# Mutations in a minibinder against the ribonuclease VapC

## The starting design

The starting design was a helical minibinder of 85 residues, modeled with its second helix lying across the bacterial ribonuclease VapC. All structures and binding outcomes described here were computed, not measured.

Target sequence: MAVVLDSSVWIDWLADQPGAERFTPAFTGTEPPIVPAIVCYEVLRWYRARGLTDDELRIAAVLRQGRVMPLTAELAEAAVDLAAKHKLAMADAIILATARAHGAELWTEDGDFTGLAGVRVFEKLS

Starting binder sequence: SQEEKKKEFKKLYEEAKEKFKNAKNLEELSKARLEVRIDLGLFILIKARGDEEFEKLQAKIFEFADEVQEEIEKEKEEEEKKEKQ

Computed backbone of the complex, before any changes:
């Protein structure tokens, strides 16, 4: 089964933050992770904002080994409904809509997703 | 071939250990963790998807990084203790 990782999970896995090994199964299956294009934006912006640009192209290469999915009008319409129903920020709603369109489980460290079907919420370890 | 993948992974693995050993402080170690993750992540995603052996070996290399981190933190605590005396 394919998974979608939100940007916080990508960042913590790439930086090998505490508990990062919990996310490794998403990368080692026979199917690549599905990557909403907005996750690419958020991850790369996060690194640039911190001046960590030496690896920017290589981080982009890692993300592109996933199955990158564009934001379509259909996904945007679904995301509006999800944002309203669950009080999600725009990016979170787009990411969830993308996961549901592909029958993928969403992995996140964001407690705002707690209790939503098809979402696996991980406790952030400091 | 499988033998070529094992040889390439072994090279990446040894390079990762050297990067961790050469880190002098937590900032350098944090940068090394990212660089190693990029290298190993690209290898796994491109050449070794679904290969349980490489998954297990990847986990071991980051355990080594944790050991190096503990050593750095211990040295910093000892230096701070000396400065307060």

Along that helix, binder Leu34, Ile38, Leu42 and Leu45 covered a largely nonpolar strip that included target Leu14, Phe27, Tyr47, Ile59 and Val62. Salt bridges joined binder Arg33 and Arg37 to target Asp16, binder Lys31 to target Asp54, and binder Asp39 to target Arg58. Beyond the helix, binder Arg49, Gly50 and Glu55 met the target segment from Thr28 to Pro32.

## R33H

On a first assessment, R33H was predicted to hurt binding severely. Binder Arg33 had rested against target Asp16 in a salt bridge, whereas the mutant could not be placed reliably on the target. Histidine is shorter and mostly uncharged, so it probably could not sustain that pairing.

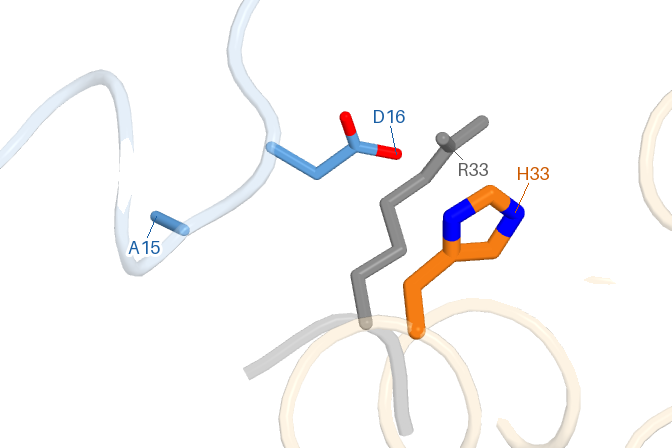
R33H beside target Ala15 and Asp16, with the old side chain in gray, the new one in orange and target residues in blue. These views use one predicted model apiece and draw its polar contacts as dashes; some don't hold up in repeat predictions, and the text doesn't count them.

## G41R

For the G41R mutant, predicted binding strength was far lower than for the current lead, still the starting design. Binder Gly41 had only grazed target Trp13. Arginine reached target Trp13, Phe27 and Val62 and hydrogen-bonded to Gln65, but binder Leu45, Ile46 and Arg49 all lost contacts. A bulky, charged group may have crowded this mostly nonpolar patch.

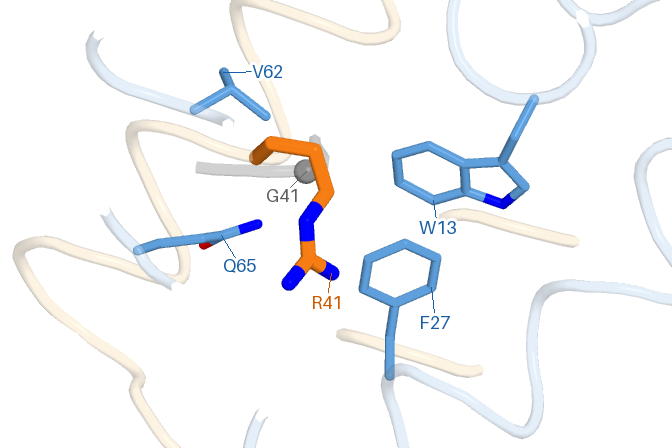
G41R with target Trp13, Phe27, Val62 and Gln65.

## R33Q

The binder was altered by R33Q, and its predicted grip loosened greatly. No dependable bound arrangement emerged. Glutamine can donate hydrogen bonds but has no charge, suggesting that polarity alone could not replace the salt bridge to target Asp16.

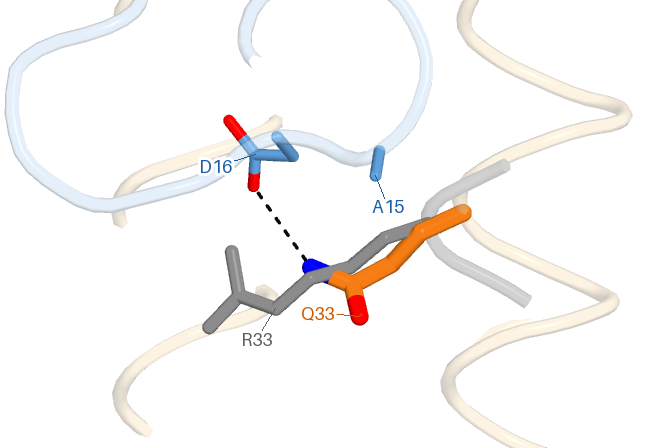
R33Q near target Ala15 and Asp16.

## R49F

The effect of R49F was to leave computed affinity about unchanged. In the binder loop, Arg49 had lain along target Gly29 through Pro32. Phenylalanine kept those contacts and added target Phe27, while binder Gly50 and Glu55 lost their hydrogen bonds to target Thr28. Gains and losses may have canceled, and the mutation was not kept.

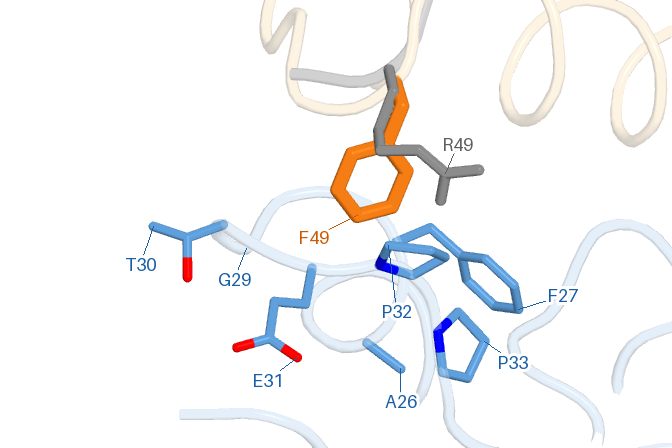
R49F with target Phe27 and the loop from Gly29 to Pro33.

## I38L

The I38L mutant was predicted to be a stronger binder than the current lead, and replaced it. Leucine touched target Asp55, Arg58 and Ile59, as isoleucine had. Elsewhere, binder Leu42 gained target Arg58, binder Leu45 shifted from target Phe27 to Thr28, and binder Arg49 formed a hydrogen bond to the target Phe27 backbone, although binder Ile46 drew away from target Gln65. Moving the side-chain branch outward may have let the helix settle more favorably.

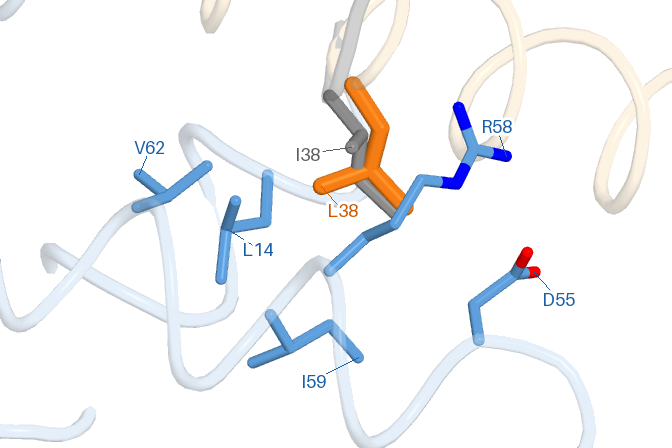
I38L among target Leu14, Asp55, Arg58, Ile59 and Val62.

## E55A

The modeled complex suggested that E55A loosened binding relative to the current lead. On the third helix, alanine still touched target Thr28 but could not make the hydrogen bond of glutamate. Binder Ile44 and Leu45 also left Thr28, and new contacts with target Phe27, Glu31 and Gln65 apparently did not compensate.

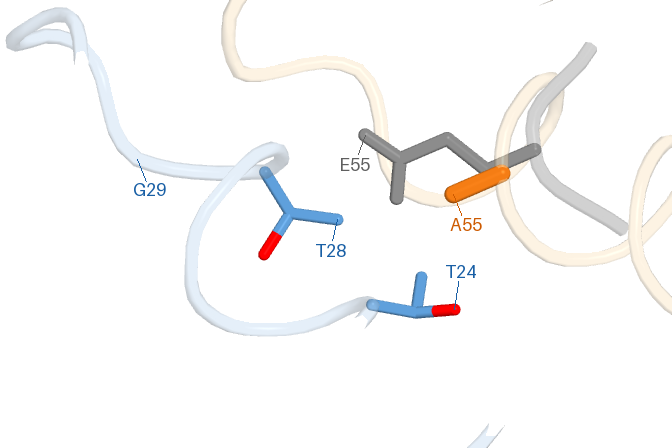
E55A facing target Thr24, Thr28 and Gly29.

## R37W

On assessment, R37W was predicted to impair binding greatly. In the current lead, binder Arg37 lay against target Trp13 and Leu14, hydrogen-bonded to the Trp13 backbone, and formed salt bridges with Asp16 and Glu21. The mutant had no trustworthy placement, plausibly because a rigid, neutral ring suited this acidic site poorly.

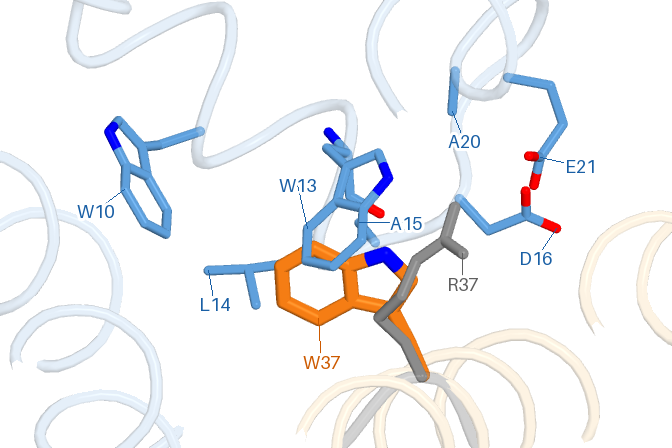
R37W laid onto the earlier design's pose, near target Trp13, Leu14, Asp16 and Glu21.

## R49K

With R49K, expected binding strength fell far below that of the current lead. Binder Arg49 had hydrogen-bonded to the backbone of target Phe27 and Gly29, whereas lysine merely brushed Gly29, Thr30 and Pro32. Since charge was preserved, the reach and broad, flat end of arginine probably mattered more.

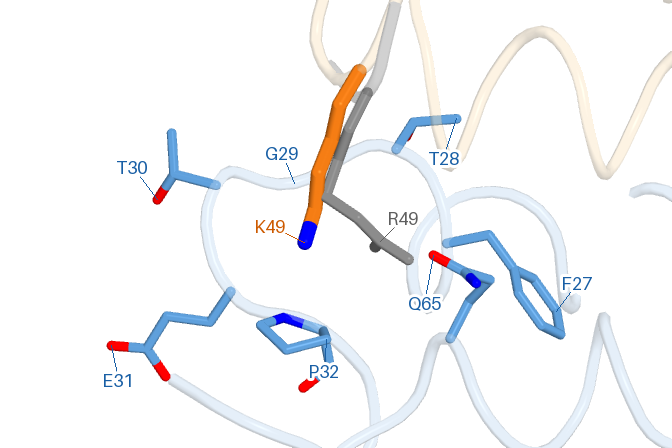
R49K beside target Phe27 through Pro32, and Gln65.

## I46T

When the binder was altered by I46T, its modeled grip stayed much as it was. Isoleucine had scarcely reached target Gln65; threonine settled against it, while binder Leu42 lost target Arg58. The position seemed to tolerate a smaller, polar residue, but the current lead was retained.

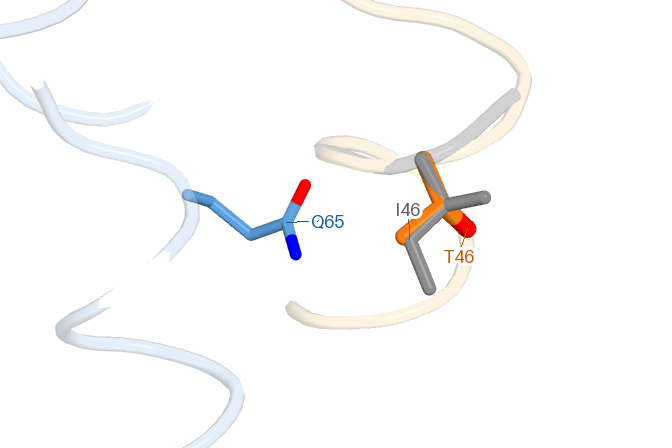
I46T next to target Gln65.

## R37M

R37M lowered predicted affinity sharply. Methionine preserved the packing against target Trp13 and Leu14 and touched Asp16, but gave up the backbone hydrogen bond and the salt bridges to Asp16 and Glu21. Together with R37W, this implied that packing could not substitute for the charged head of arginine.

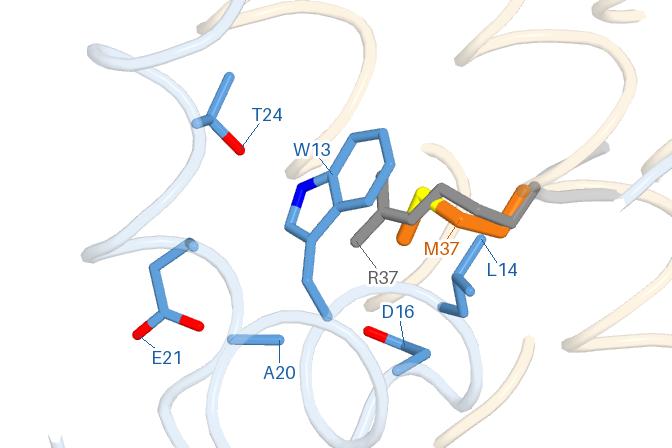
R37M with target Trp13, Leu14, Asp16 and Glu21.

## L45M

The L45M mutant was a stronger binder than the current lead in the predictions, and the mutation was carried forward with I38L. Leucine had contacted target Thr28 and Gln65. Methionine retained these and extended to target Trp13, Phe27 and Val62, while binder Leu42 and Ile46 gained target Gln65, the former losing Arg58. The flexible, unbranched chain probably fitted this nonpolar patch better, and sulfur generally packs well against aromatic rings.

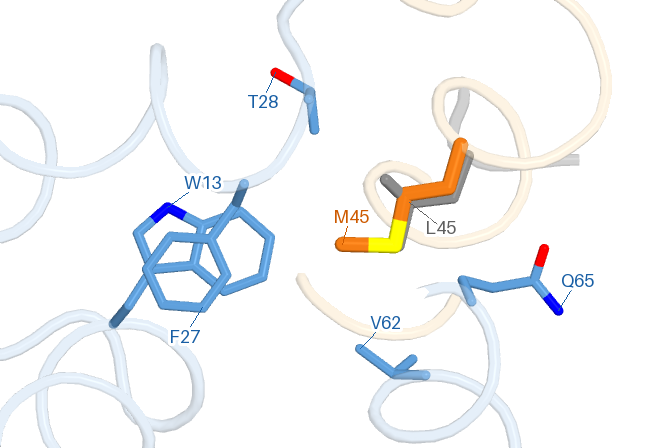
L45M among target Trp13, Phe27, Thr28, Val62 and Gln65.

## N22K

Modeling suggested that N22K did not appreciably change binding, and it was not adopted. At this position on the binder's first helix, neither asparagine nor lysine made lasting contact with the target.

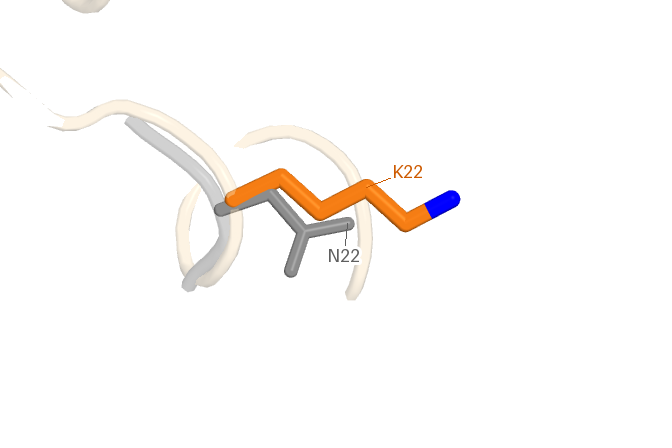
N22K, with no target residue close enough to be drawn.

## R49L

R49L appeared, by computation, to hurt binding badly. Leucine made no persistent target contact, forfeiting the hydrogen bonds of arginine to the target backbone and its packing along the loop. Binder Met45 also lost target Trp13. Because phenylalanine had been tolerated in the starting design while lysine and leucine later fared poorly, a large planar group may be what this site favored.

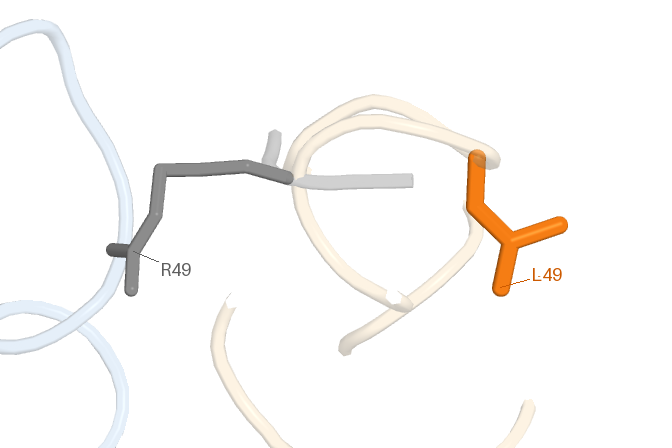
R49L, with the old binder laid onto the new pose and no target residue near enough to draw.

## R33S

Predicted binding strength for R33S was far lower than for the current lead. As with histidine and glutamine, the binding geometry became uncertain. Small, neutral serine presumably could not replace the packing or charge pairing with target Asp16.

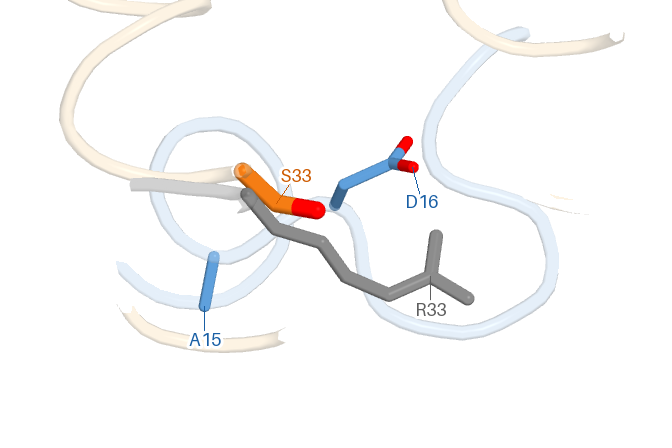
R33S alongside target Ala15 and Asp16.

## G50Y

The binder loop was altered by G50Y, which loosened its predicted grip. Tyrosine lay against target Gly29 and Thr30, but the backbone hydrogen bond to Thr28 disappeared, as did the salt bridge from binder Arg37 to target Glu21. Glycine may have permitted a loop shape that tyrosine could not easily adopt.

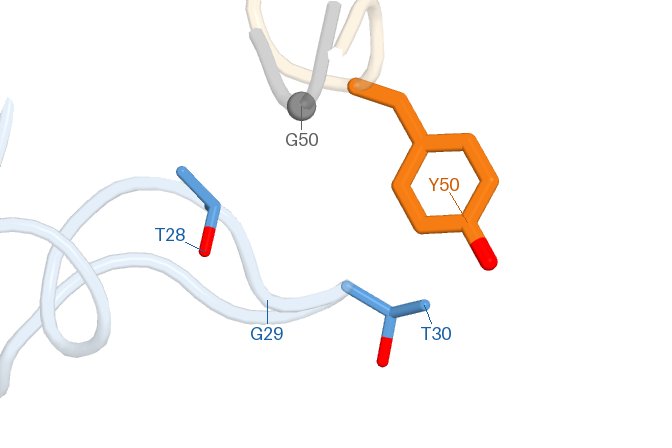
G50Y with target Thr28, Gly29 and Thr30.

## E52P

The modeled complex indicated that E52P left binding about level with the current lead, which was kept. Neither residue engaged the target steadily. Proline often disrupts helices, but was probably tolerated here at the beginning of the binder's third helix.

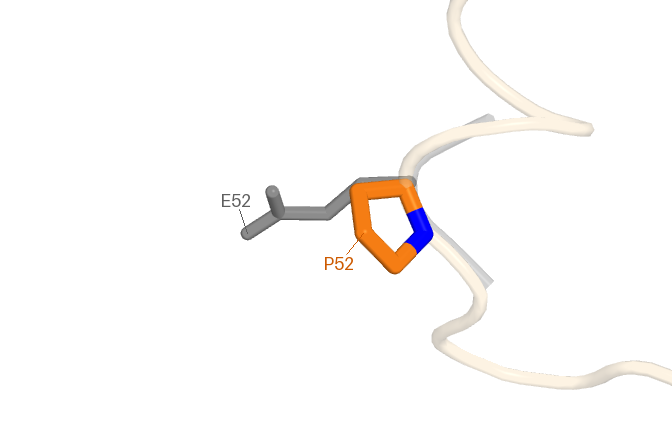
E52P, with no target residue within drawing range.

## The final design and the preferences of VapC

The best design was I38L/L45M, predicted to bind far better than the starting design, with a confidently modeled interface.

Final binder sequence: SQEEKKKEFKKLYEEAKEKFKNAKNLEELSKARLEVRLDLGLFIMIKARGDEEFEKLQAKIFEFADEVQEEIEKEKEEEEKKEKQ

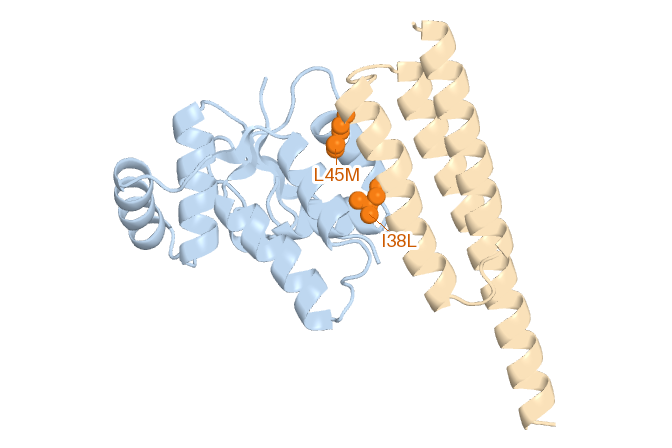
The final complex, with the target in pale blue, the binder in pale orange and the I38L/L45M side chains as orange spheres.

The predictions favored arginine at binder positions 33 and 37, facing the acidic patch around target Asp16. Along the nonpolar strip, they preferred leucine at binder position 38 and methionine at 45, the latter reaching target Trp13, Phe27 and Val62. Near the target loop, they favored binder Gly50 and Glu55 for hydrogen bonds to target Thr28, and binder Arg49 for packing and bonds to the target backbone, although phenylalanine did about as well there in the starting design.

The changes to avoid, by the same predictions, were neutral replacements at binder positions 33 and 37, lysine or leucine at 49, alanine at 55, and bulky residues in place of Gly41 or Gly50, where new contacts came at the expense of existing ones.